Side-chain substitutions in a minibinder against a phage terminase small subunit

A tyrosine on one of the target's helices lies amid a mixture of nonpolar, polar and charged side chains. This site belongs to a P27 family phage terminase small subunit from Paenibacillaceae, and a 65-residue minibinder meets it with two helices and the loop between them. All structures and binding outcomes described here are computed predictions, not measurements.

Target sequence: MAIAVGPTREERIKREFNRLKRLLKELPKEKLQAAEGMIERAAFMAITLKELEEDINWKGTVEMFTQGEMTYERKRPAVEIYNTTMKNYAAACKQLTDLIPGGVPKPEGQDAFQVIMGRK

Starting binder: DDDDDDDDEEDDREMEEFFDIPEEFLLRQLRQHPRGSPEYREFRENLQILRELRRSWEAIRRRRQ

Each variant is made from the best design so far, called the parent, and is compared with it.

In this model, glutamine in place of Glu42 appears to leave the binder better at binding the target. The glutamate, on the second helix, forms a salt bridge with target Lys75 and both touches and hydrogen bonds to target Asn83. Glutamine gives up the salt bridge but keeps the Asn83 contacts. A neutral amide may suit this spot better, though the contacts alone do not explain the gain. This variant becomes the parent.

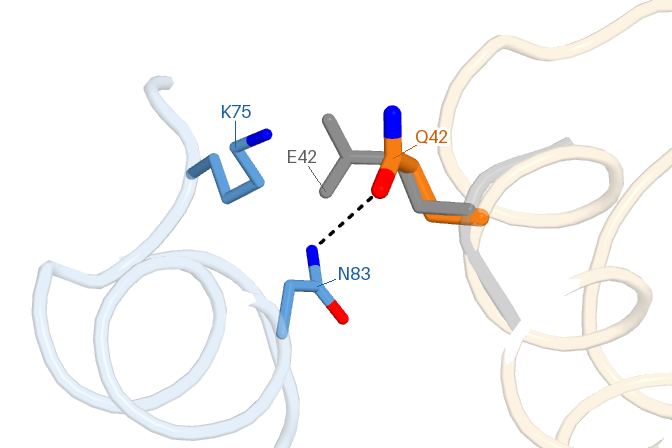
Glutamine (orange) in place of binder Glu42 (gray), with target Lys75 and Asn83 in blue. These views use one predicted model apiece and draw its polar contacts as dashes; some don't hold up in repeat predictions, and the text doesn't count them.

If asparagine in place of Asp20 is tested, it should come out level with the parent. This first-helix aspartate pairs with target Lys50 in the starting design, but has no lasting partner in the parent. Asparagine finds none either, and the parent is retained.

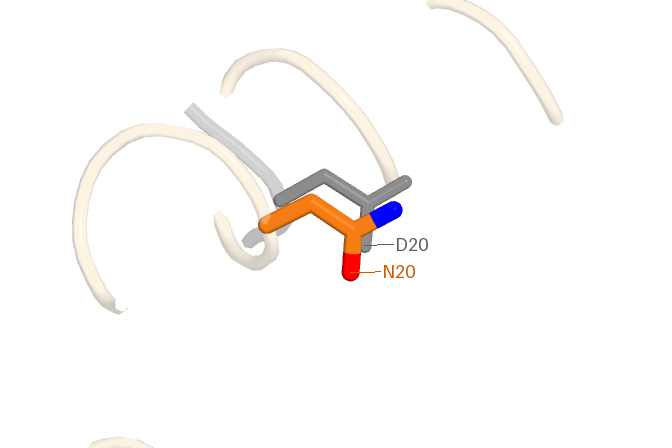
Asparagine in place of binder Asp20, with no target residue near enough to draw.

If the binder takes on serine in place of Asn46, its predicted engagement with the target is preserved. Both side chains, on the second helix, rest against target Tyr82 and Met86 and hydrogen bond to Asn83, so a small hydroxyl seems able to do the amide's job. New contacts from binder Glu39, Phe43 and Glu45 bring no clear benefit, and the parent stays.

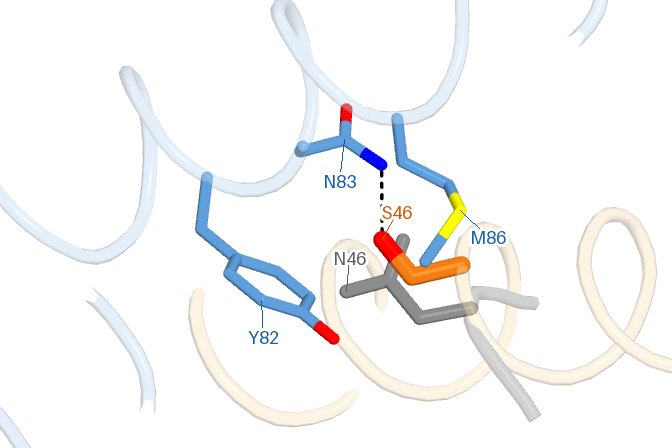
Serine in place of binder Asn46, with target Tyr82, Asn83 and Met86.

The computed outcome of valine in place of Ile21 is no real change in binding. Neither residue makes steady contact with the target from this first-helix position, which may be why losing a carbon matters little. Isoleucine is kept.

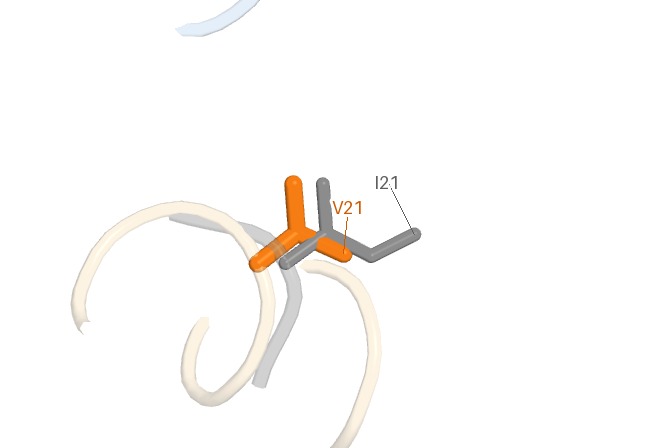
Valine in place of binder Ile21, with no target residue close enough to show.

With glutamate in place of Leu26 and serine in place of Asn46, the binder is expected to lose affinity relative to the parent. Leu26, on the first helix, lies against target Tyr82; glutamate still touches that residue and adds a hydrogen bond to it. Ser46 keeps target Tyr82 and Asn83 but here loses Met86. Since serine alone is neutral, a plausible cause is the cost of partly burying a charge beside the ring, although glutamate is not tried separately. The pair is dropped.

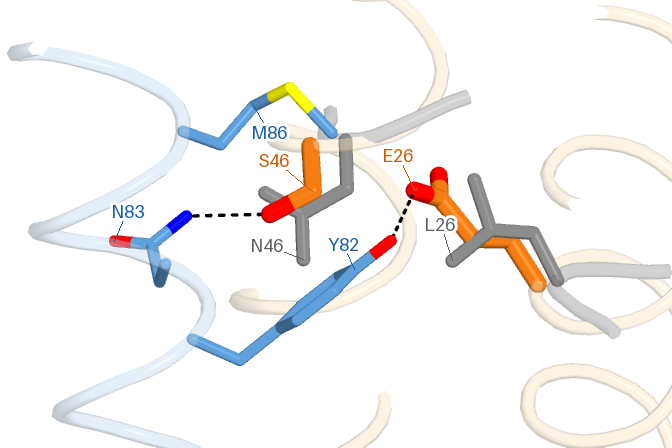
Glutamate in place of binder Leu26 and serine in place of Asn46, with target Tyr82, Asn83 and Met86.

The variant with alanine in place of Glu17 is predicted to bind no differently from the parent. Glu17, on the first helix, lies along target Lys50 and forms a salt bridge with it, while alanine has no stable contact. The bridge from binder Glu14 to target Arg19 also disappears. These ion pairs may add little, or new nonpolar contacts from binder Met15 and Phe18 may compensate. Glu17 remains.

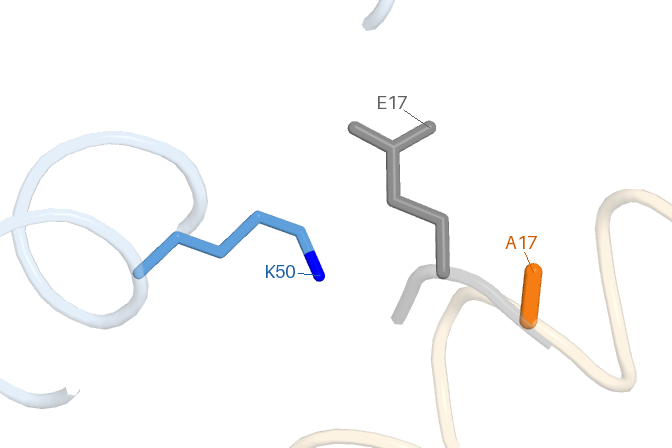
Alanine in place of binder Glu17, with target Lys50.

In this model, alanine in place of Leu53 appears to leave the binder far worse at binding. From the second helix, leucine covers a patch formed by target Tyr89, Ala90 and Cys93. Alanine loses these contacts, probably because a lone methyl group cannot reach this largely nonpolar surface. Leucine stays.

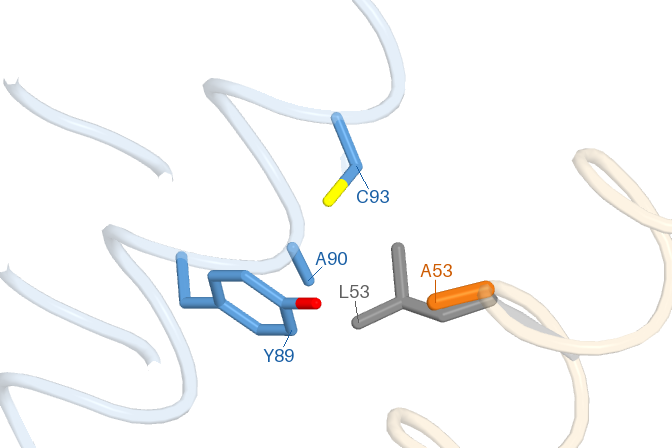
Alanine in place of binder Leu53, with target Tyr89, Ala90 and Cys93.

If isoleucine in place of Leu53 is tested, it should come out about even with the parent. Isoleucine meets target Tyr89, Ala90 and Cys93 just as leucine does. Taken with the alanine result, this suggests that the patch needs nonpolar bulk but tolerates different branching. The parent is unchanged.

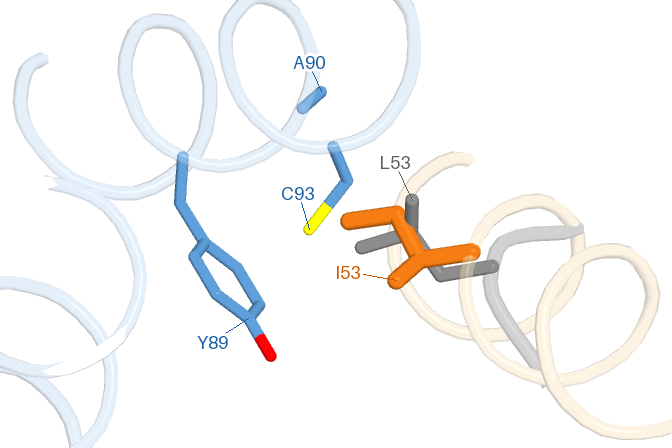
Isoleucine in place of binder Leu53, with target Tyr89, Ala90 and Cys93.

If the binder takes on aspartate in place of Glu45, its modelled engagement holds steady. This second-helix glutamate only grazes target Lys87, and the shorter aspartate has no persistent partner, so there seems to be little to lose. Glutamate is kept.

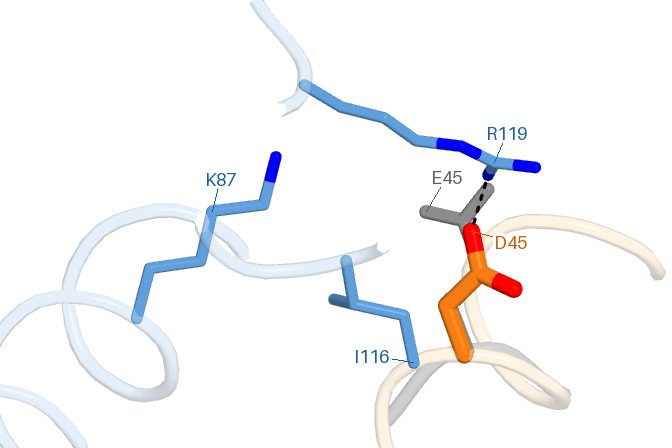
Aspartate in place of binder Glu45, with target Lys87, Ile116 and Arg119.

The predicted outcome of threonine in place of His33 together with isoleucine in place of Arg55 is weaker binding. His33, in the loop, sits against target Thr61 and hydrogen bonds to it; the shorter threonine does neither. Arg55, on the second helix, merely brushes target Pro107, and isoleucine has no steady contact. Binder Ile49 also parts from target Met86. The lost loop contact is a plausible cause, but neither substitution is isolated, and neither is adopted.

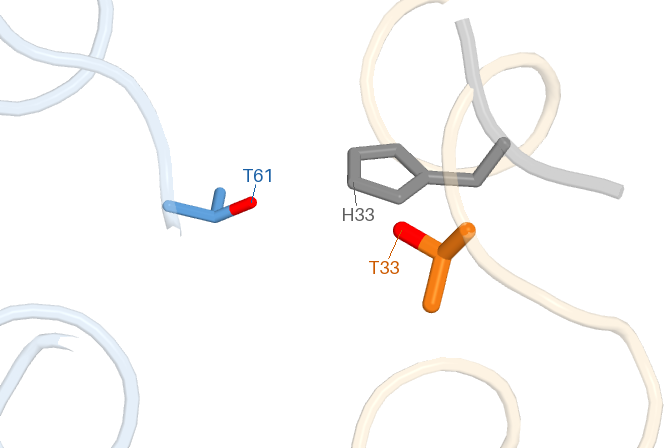
Threonine in place of binder His33, with target Thr61.

With glutamate in place of Leu53, the binder is expected to show a loss in affinity. Of leucine's partners on the target, glutamate keeps Ala90 and lets go of Tyr89 and Cys93. It reaches farther than alanine, which may explain the smaller loss, but a carboxylate is a poor match for a nonpolar patch. Leucine is again retained.

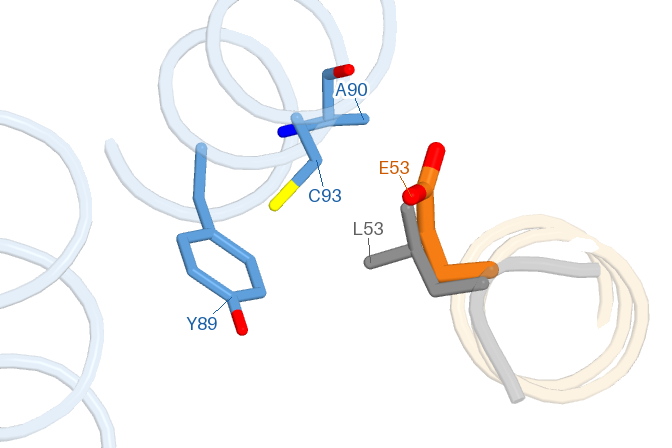
Glutamate in place of binder Leu53, with target Tyr89, Ala90 and Cys93.

The variant with alanine in place of Arg63 is no different from the parent in computed binding. Near the end of the second helix, arginine hydrogen bonds to the backbone of target Pro101 and Gly103, whereas alanine touches Pro105 in the same loop. Those bonds may be worth little, or may be offset as binder Glu45 pairs with target Lys87 and binder Ile60 meets target Leu23. The parent stands.

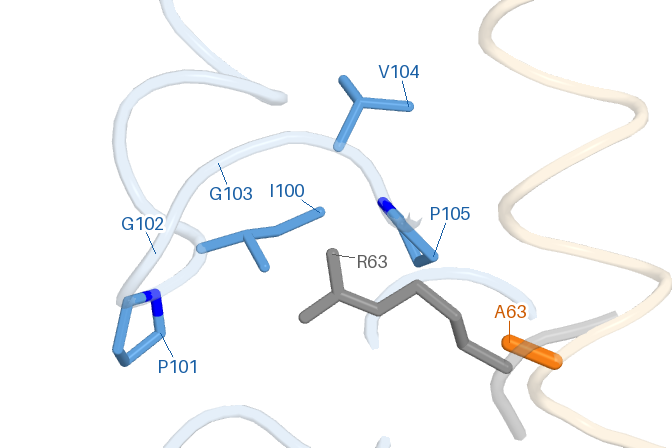
Alanine in place of binder Arg63, with the target loop from Ile100 to Pro105.

In this model, histidine in place of Phe25 appears to leave the binder much worse at binding. Phe25, on the first helix, nestles among target Glu53, Ile56, Asn57 and Tyr82. With histidine, the binder cannot be placed reliably on the target, so its new contacts are unknown. A smaller, more polar ring presumably fills this space poorly. Phenylalanine stays.

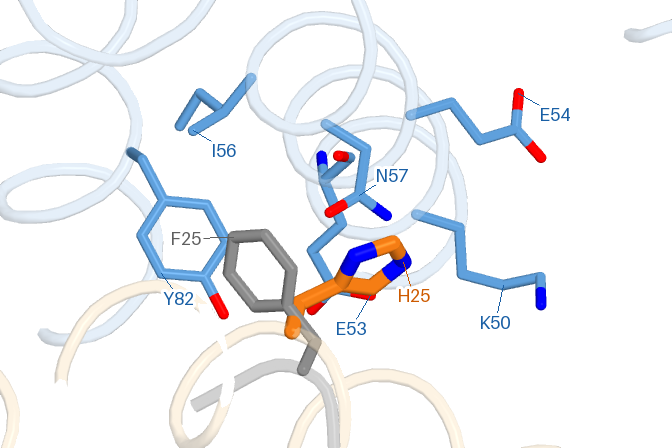
Histidine in place of binder Phe25, laid onto the parent's pose, with target residues including Glu53, Ile56, Asn57 and Tyr82.

If serine in place of Asn46 and tyrosine in place of Arg61 are tested together, they should come out ahead of the parent. Serine retains asparagine's contacts with target Tyr82, Asn83 and Met86. Arg61, late in the second helix, hardly reaches target Leu23, whereas tyrosine lies against it and hydrogen bonds to target Arg19. A ring tipped with a hydroxyl suits such mixed surroundings. Serine alone is neutral, which points toward tyrosine, but the gain may depend on both. Both are carried into the new parent.

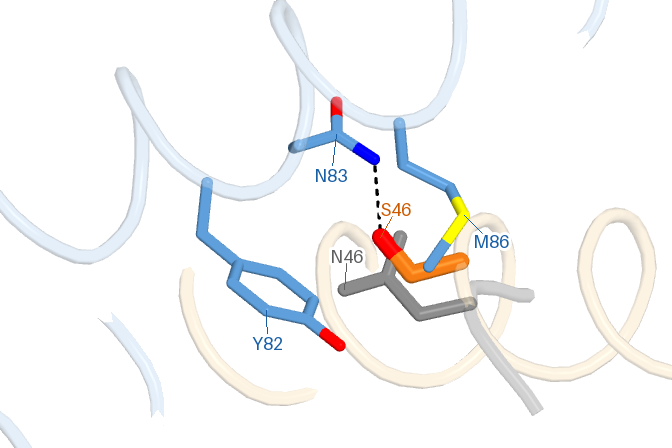
Serine in place of binder Asn46, with target Tyr82, Asn83 and Met86.

If the binder takes on leucine in place of Phe25 and arginine in place of Glu45, its predicted engagement is severely impaired. Leucine still touches target Glu53 and Asn57 but misses Ile56 and Tyr82. In this parent Glu45 forms a salt bridge with target Lys87, while arginine, which shares lysine's charge, finds no partner. Either change could contribute, and both are discarded.

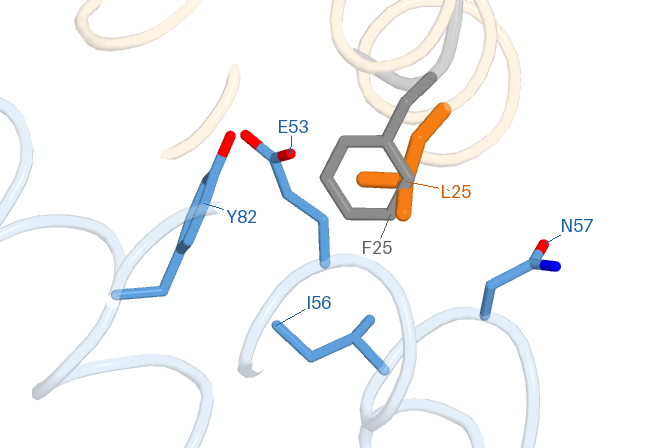
Leucine in place of binder Phe25, with target Glu53, Ile56, Asn57 and Tyr82.

The computed outcome of leucine in place of Phe25 with phenylalanine in place of Leu50 is a large loss of binding. Leu25 again keeps target Glu53 and Asn57 without reaching Ile56 or Tyr82. On the second helix, Phe50 touches target Met86 as leucine does, while binder Ser46 loses contact with target Tyr82. The shared substitution suggests that leucine cannot replace the ring at position 25, though it is never tried alone. The parent is retained.

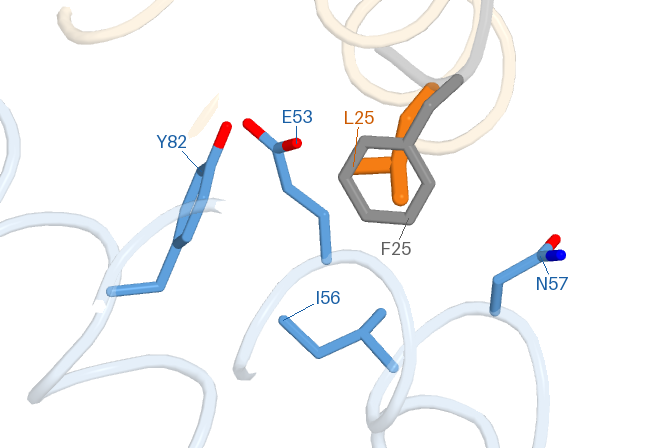
Leucine in place of binder Phe25, beside target Glu53, Ile56, Asn57 and Tyr82.

The best design carries glutamine in place of Glu42, serine in place of Asn46 and tyrosine in place of Arg61. It is predicted to bind far better than the starting binder, and its interface is modelled with confidence.

Final binder: DDDDDDDDEEDDREMEEFFDIPEEFLLRQLRQHPRGSPEYRQFRESLQILRELRRSWEAIYRRRQ

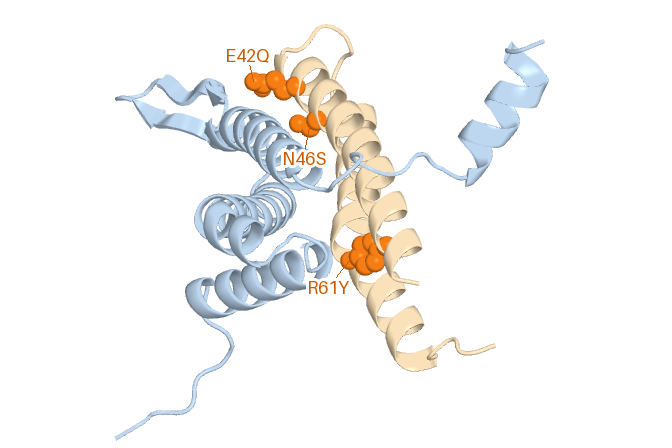
The final complex, with the target pale blue, the binder pale orange and side chains that differ from the start as orange spheres.

For this target, the predictions favor a binder built around nonpolar anchors: phenylalanine at position 25, reaching target Ile56 and Tyr82, and leucine or isoleucine at 53, covering target Tyr89, Ala90 and Cys93. They prefer glutamine to glutamate at 42, beside target Asn83, and favor tyrosine at 61, against target Arg19 and Leu23, in combination with serine at 46. Paired substitutions give more tentative support to keeping binder Leu26 on target Tyr82 and binder His33 on target Thr61. Binder positions 17, 20, 21, 45 and 63 tolerate the single substitutions tried. The predictions argue chiefly against a smaller or more polar side chain at 25 and a tiny or acidic one at 53.